Designing a nanobody against a DUF1934 protein

The target is a DUF1934 domain-containing protein from Mycoplasmatota, possibly just one domain of it: MKINFKSTILAQNTDEPNVIQFTAEVEKTSNEEYQVYDFREPSENIRNRIEISHDQKRINIFAGTVYVELLWQQEAHFTLSVTGPENQLIEMPITSVWNKKEFSENKYSFEYELFAPNGLEQMKLGDYHIVLTIEE

The starting binder is a nanobody of 119 residues: QVKLEESGGGLVQAGRSLRLSCAASEHLSKFLSMGWFRQAPGKERESVAVIIIWSGITSYADSVKGRFTISRDNAKKTLYLQMNSLKPEDTAVYYCAALGLGEVLKRSWGQGTQVTVSS

Structure prediction before any mutation:
């Protein structure tokens, strides 16, 4: 079973999107709360896990140390971690806004925004579009 | 595809300074973080300094704190490492690295620049 992963990212204050696309072997599992997709990014062999709630109103994305939480038509507040020198974690509060999805049997298309604090204000980091295609 | 190109390495006497530069092919706002790594002969690559691009928060290895300063210039798409009070132990190949926003944790690397510190 294969997953085609496509990420299109338009960082704030830029005019050209970054596109990442790959195909990988995927393990499809399910638990009481989530449909789960486990795979590895092929060039760096980084573990990826995407959890989609059965009601399709929550998505959790794990990619190495990166975590993103999405709540359908709600702000989600979570911590993003970046590894620094001597494996110290730099932890940052992030807010996501998820208001667009298009889901079908073997395809998940969703678009969201991320925000981070900068002083007393929230600063938009960018617009994100992820497309997952499951290939049998 | 992001390209990173380091410059400013060379041979320098202990106690002197060097400034490394890393020119990026993309606007720095496309990255979550950037950093400098180094690898001495027979050793593993180690993180030296990291900067979070949107906030400017920095973190340093204990061995370089107070001597090295990471910074960036968004207009020039350039990351810097100011290295003061250099020691022979700082001798290594120095690499620039960038971690993209919202990517599947793909880190982009430069080709490296040699820094050699003589007694």
């Amino acid at each position: 079973m294969k997953i085609n992963f496509k990420s299109t990212i338009l960082a704030q204050n830029t005019d050209e999107p970054n596109v990442i696309q790959f195909t990988a072997e995927v393990e499809k599992t399910s638990n009481e709360e989530y449909q789960v997709y486990d795979f590895r990014e092929p060039s760096e062999n980084i573990r990826n896990r995407i959890e989609i709630s059965h009601d399709q109103k929550r998505i959790n994305i794990f990619a190495g140390t990166v975590y993103v939480e999405l709540l359908w038509q709600q702000e989600a507040h979570f911590t993003l971690s970046v590894t620094g020198p001597e494996n110290q974690l730099i932890e940052m509060p992030i807010t996501s806004v998820w208001n667009k999805k298009e889901f079908s049997e073997n395809k998940y298309s969703f678009e969201y925004e991320l925000f981070a604090p900068n002083g007393l204000e929230q600063m938009k980091l960018g617009d994100y579009h992820i497309v997952l295609t499951i290939e049998e | 595809q992001v390209k990173l190109e380091e410059s400013g390495g060379g041979l320098v006497q202990a106690g002197r300074s060097l400034r490394l530069s890393c020119a990026a092919s993309e606007h720095l706002s496309k990255f979550l973080s950037m950093g400098w790594f180094r690898q001495a002969p027979g050793k593993e690559r180690e993180s030296v300094a990291v900067i979070i691009i949107w906030s400017g928060i920095t973190s340093y290895a204990d061995s370089v704190k107070g001597r090295f300063t990471i910074s960036r210039d968004n207009a020039k798409k350039t990351l810097y490492l100011q290295m003061n009070s250099l020691k022979p132990e700082d001798t290594a190949v120095y690499y620039c690295a960038a971690l993209g926003l919202g990517e599947v944790l793909k880190r982009s690397w430069g080709q490296g620049t040699q820094v050699t510190v003589s007694s």

Residues are numbered sequentially along each chain, not by an antibody scheme. All structures here are computed, and every change in binding is a prediction model's judgment of the interface rather than a measurement.

The site is a largely hydrophobic surface of strands, edged by loops. In the starting model, the binder's CDR1 meets the target loop around T14 and sets L32 against target L80 and V82. CDR2 covers target I90, M92 and their neighbors, while CDR3 reaches target F5, F22, V66, L125 and Y128. Each mutant edits the binder and is compared with the incumbent, the best design so far.

The first mutant changes L to P at position 101 and V to K at position 104. It is far less likely to bind, by the model, which finds no reliable placement for it. In the incumbent, L101 rests on target L125 and Y128, and V104 on target F5, F22 and E41. Proline may distort the loop, or lysine may bury a charge among aromatic rings. We keep neither.

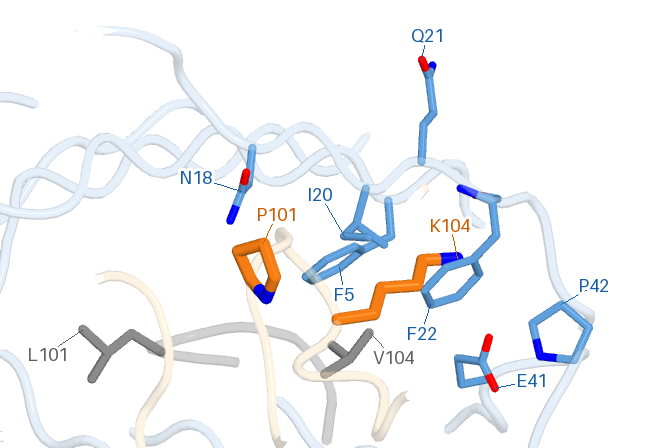
V104K and L101P laid onto the incumbent's pose near target F5, I20, F22 and E41, with old side chains gray, new ones orange and target residues blue. Here and below, any dashes link polar atoms that lie close in one sampled model; only those that persist from model to model count as bonds in the text.

Next come S to H at position 33 and S to K at position 59. The score is essentially unchanged. Histidine turns a glancing contact with target V82 into a fuller one, and lysine lies against target I90 as serine did. Binder V50 loses I90, however, so gains and losses may cancel. The incumbent stays.

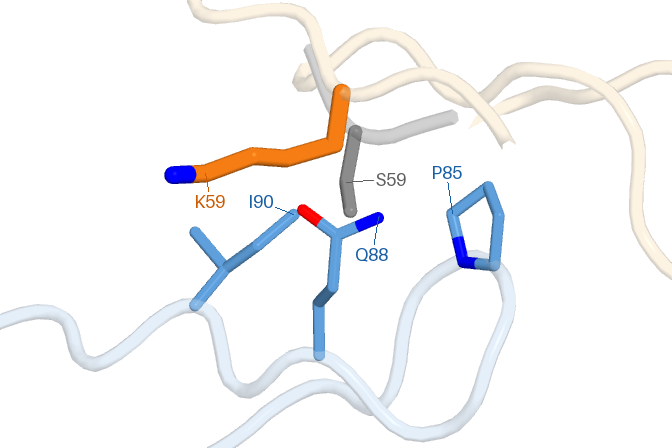
S59K beside target P85, Q88 and I90.

Changing L to E at position 32 is predicted to destabilize the complex severely. Leucine contacts target L80 and V82, whereas glutamate retains only V82, and binder L105 loses target V66. A carboxylate probably pays heavily for shedding water on this nonpolar patch. Leucine remains.

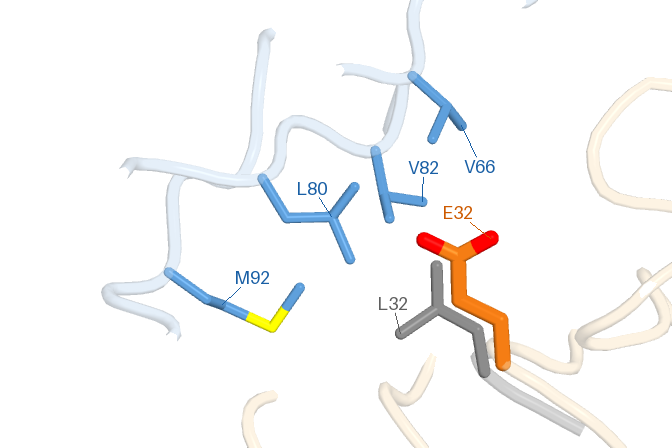
L32E with target V66, L80, V82 and M92.

With E to Y at position 103 and K to G at position 106, the mutant is expected to bind about as well as the incumbent. Glutamate only grazes target I9, but tyrosine settles among target F5, I61, A63 and I130 and hydrogen-bonds to N48. Glycine gives up lysine's faint contacts with target E41, S43 and E44, and binder L105 loses target V66. The richer packing brings no net gain, and both edits are dropped.

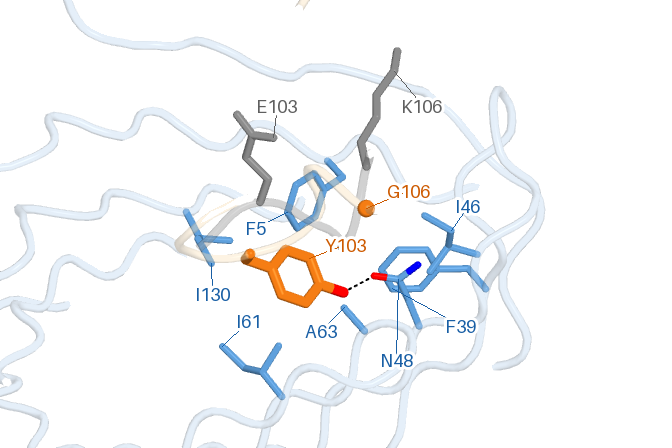
E103Y and K106G near target F5, I46, N48, I61 and I130.

Now take S to Q at position 33 and L to R at position 101. The result is far inferior by the score. The nanobody adopts a different pose, with Q33 hydrogen-bonded to target E91. R101 leaves target L125 and Y128 for F62 and a salt bridge with E51, close to the like charge of R49. These new bonds belong to a poorer arrangement, which we set aside.

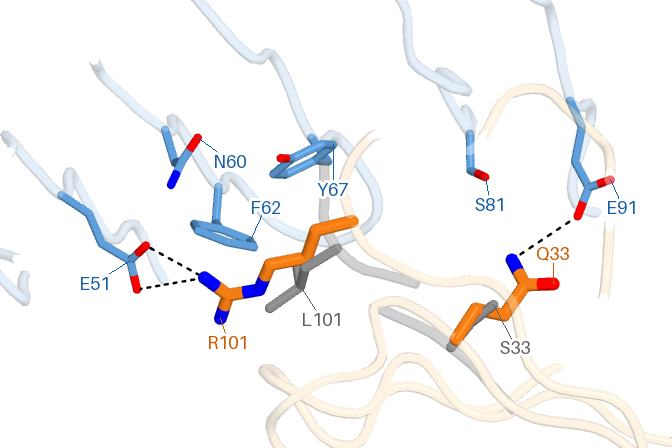
L101R and S33Q, with the old binder laid onto the new pose, near target E51, F62 and E91.

An edit of I to Y at position 52, in CDR2, is expected to hurt badly. Isoleucine nestles among target V82, I90 and M92, but with tyrosine the model cannot settle on a complex. The large ring and its hydroxyl probably do not fit there, and isoleucine is retained.

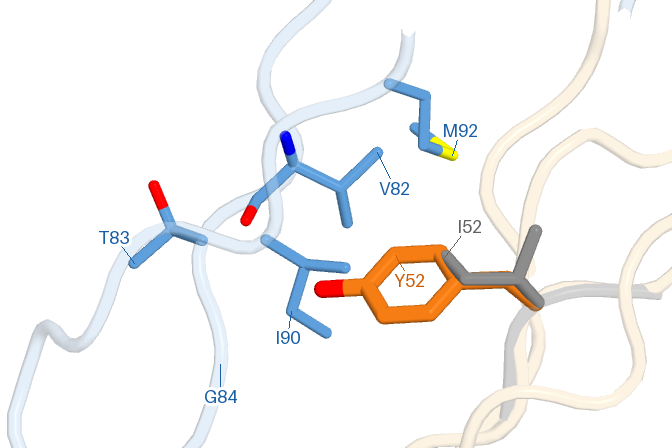
I52Y laid onto the incumbent's pose by target V82, I90 and M92.

G to P at position 102 is predicted to leave stability about where it is. Glycine brushes target I9 and Y128, while proline meets target V66, V68, L80 and L114. The contacts do not explain why this brings no benefit, and the edit is not adopted.

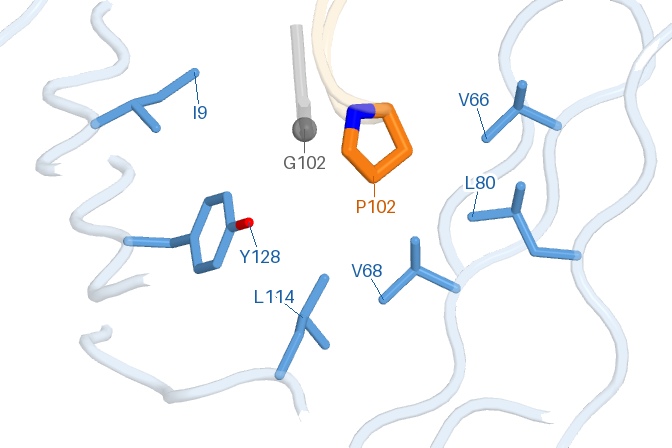
G102P among target V66, V68, L80 and L114.

Changing I to V at position 52 is expected neither to help nor to hurt. Valine loses target V82 but holds I90 and M92, and binder V50 gains target G84. A slightly smaller branched side chain seems tolerable, though the incumbent stands.

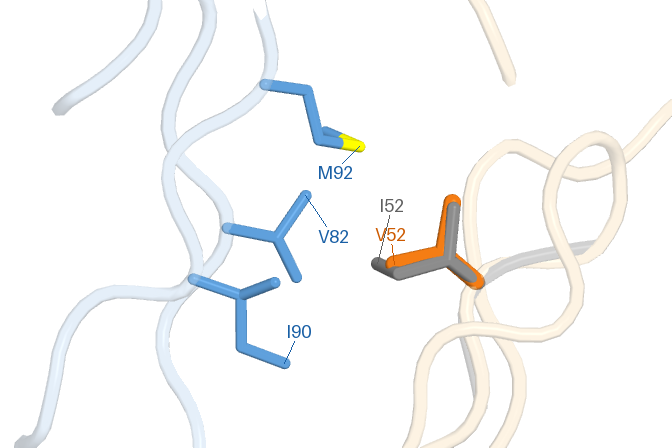
I52V against target V82, I90 and M92.

The next mutant pairs G to D at position 102 with K to R at position 106. It is expected to be a stronger binder. Aspartate lies against target I9 and I20, while arginine reaches I20 and forms a salt bridge with target E41. Binder E103 also gains a hydrogen bond to target S7, and binder L99 meets target V82. Arginine plausibly suits this acidic edge, but the credit belongs to the pair, and both edits enter the incumbent.

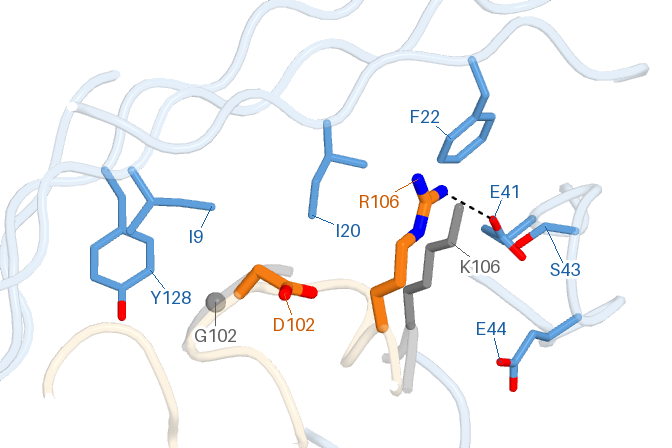
K106R and G102D near target I9, I20, E41 and E44.

V to I at position 104 is predicted to stabilize the complex. Here valine contacts target F5, I20 and F22, yet isoleucine keeps only I20, and binder R106 loses its salt bridge. An extra carbon might fill the hydrophobic space better, but the contacts do not account for the gain. The edit is carried forward.

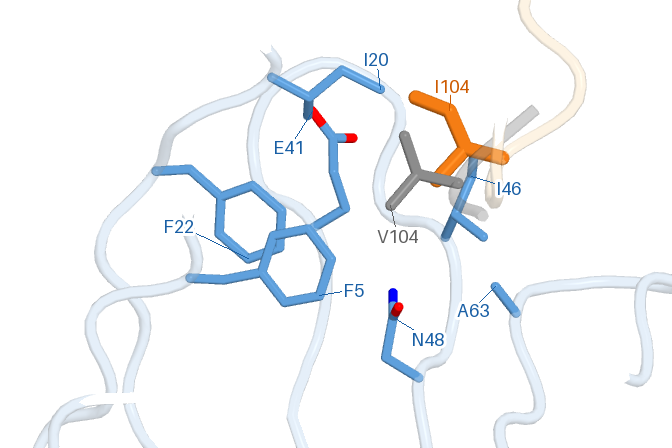
V104I with target F5, I20 and F22.

Combining I to F at position 52 with L to I at position 99 gives what is expected to be a weaker binder. F52 still touches target V82, I90 and M92, and I99 still touches V82. Nearby, binder L32 loses target V82, binder V50 loses target P85, and binder S59 loses a hydrogen bond to target Q88. The ring may push its neighbors away, though position 99 could contribute. Both edits are discarded.

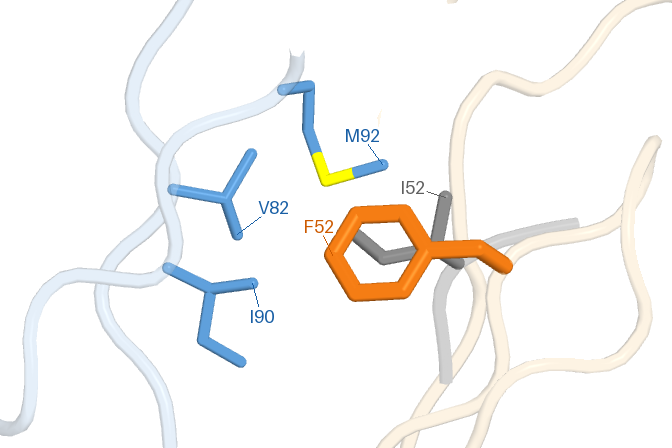
I52F against target V82, I90 and M92.

W to L at position 54, with L to F at position 101, makes the nanobody much less likely to bind, by the model. Tryptophan spans target M92, I94, A116, M123 and L125 and hydrogen-bonds to the backbone of P117. Leucine retains only M123 and L125, while F101 simply preserves the contact with L125. Losing the broad indole is the likelier cause, although it is not tested alone. The incumbent holds.

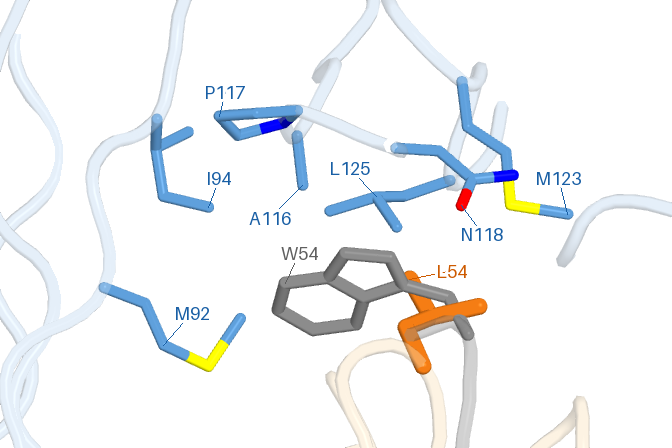
W54L near target M92, I94, A116, P117, M123 and L125.

Consider S to A at position 55, which is expected to hurt. Serine only skims target N118, and alanine makes no lasting contact. Binder W54 also loses its bond to the target P117 backbone, and binder L99 loses target V82. The hydroxyl may help position the loop, and serine stays.

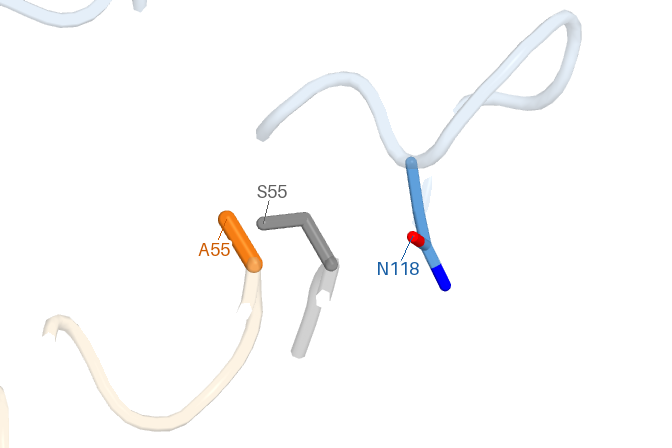
S55A next to target N118.

I to S at position 52 and L to K at position 105 are together predicted to destabilize the complex greatly. Serine loses target V82 and hardly reaches I90 and M92, and binder W54 loses target A116 and P117. Lysine trades nonpolar contact with target V66 for a hydrogen bond to T65. Either loss of hydrophobic surface could be responsible, and neither edit survives.

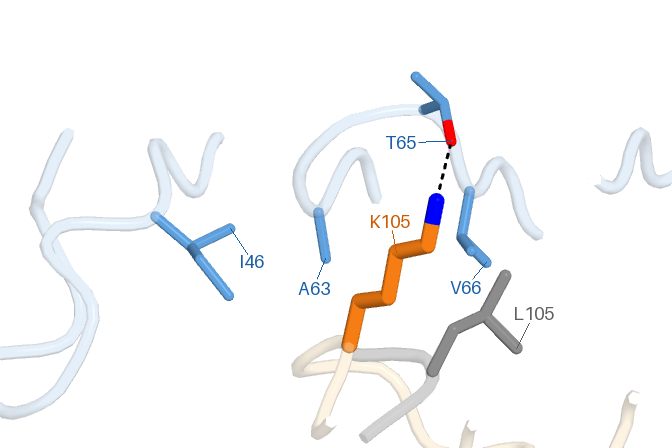
L105K near target A63, T65 and V66.

A mutant with E to V at position 103 and L to P at position 105 is superior by the score. Glutamate's hydrogen bonds to target S7 and Y112, and its contact with I130, give way to valine against target F5 and I61. Proline keeps target V66 and adds A63, while binder I104 shifts from target I20 to F5 and F22. Removing a partly buried charge and stiffening the loop may both matter. This becomes the incumbent.

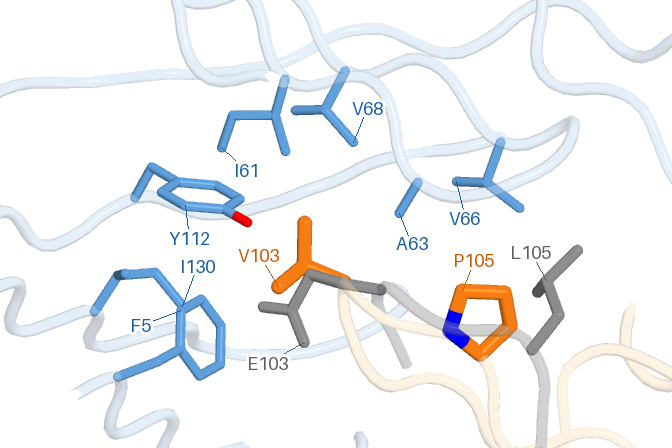
E103V and L105P among target F5, I61, A63 and V66.

Changing S to L at position 59 and V to F at position 103 is expected to give a much weaker binder. Leucine adds target Q88 to its contact with I90, and phenylalanine adds target I130 to F5 and I61. However, binder V50 loses target P85 and I90, and binder K30 loses a hydrogen bond to target N18. Crowding is possible, but lysine and tyrosine were tolerated at these respective positions in earlier designs, so size alone is an incomplete explanation. The pair is rejected.

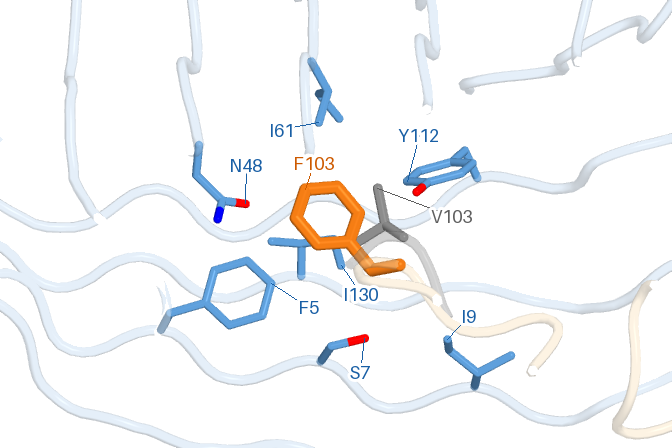
V103F near target F5, I61 and I130.

The best design therefore carries D102, V103, I104, P105 and R106, all in CDR3. It is far superior to the start by the score, and its predicted interface is confident: QVKLEESGGGLVQAGRSLRLSCAASEHLSKFLSMGWFRQAPGKERESVAVIIIWSGITSYADSVKGRFTISRDNAKKTLYLQMNSLKPEDTAVYYCAALGLDVIPRRSWGQGTQVTVSS

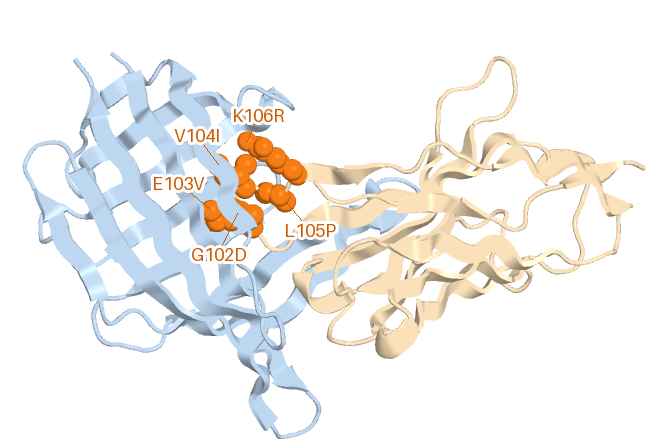
The final complex, with the target pale blue, the binder pale orange and the side chains that differ from the start as orange spheres.

What does this target want? The predictions favor nonpolar side chains fitted to its strands. In the binder, that means leucine at 32 against target L80 and V82, isoleucine or valine at 52 against target I90 and M92, and tryptophan at 54, with S55 beside it, over the patch around target M123. Leucine at 101 is worth keeping against target L125, although it is never changed alone.

In CDR3, the predictions favor V103, I104 and P105 over target F5, F22, I61, A63 and V66. Polar partners flank them in the final model, where binder D102 hydrogen-bonds to target S7 and binder R106 again forms a salt bridge with target E41. The predictions disfavor an acid at 32, tyrosine at 52 and alanine at 55. On the weaker evidence of paired edits, they also disfavor positive charges at 101, 104 and 105, phenylalanine or serine at 52, and a smaller side chain at 54. Added contacts alone are a poor guide, especially when neighboring residues lose theirs.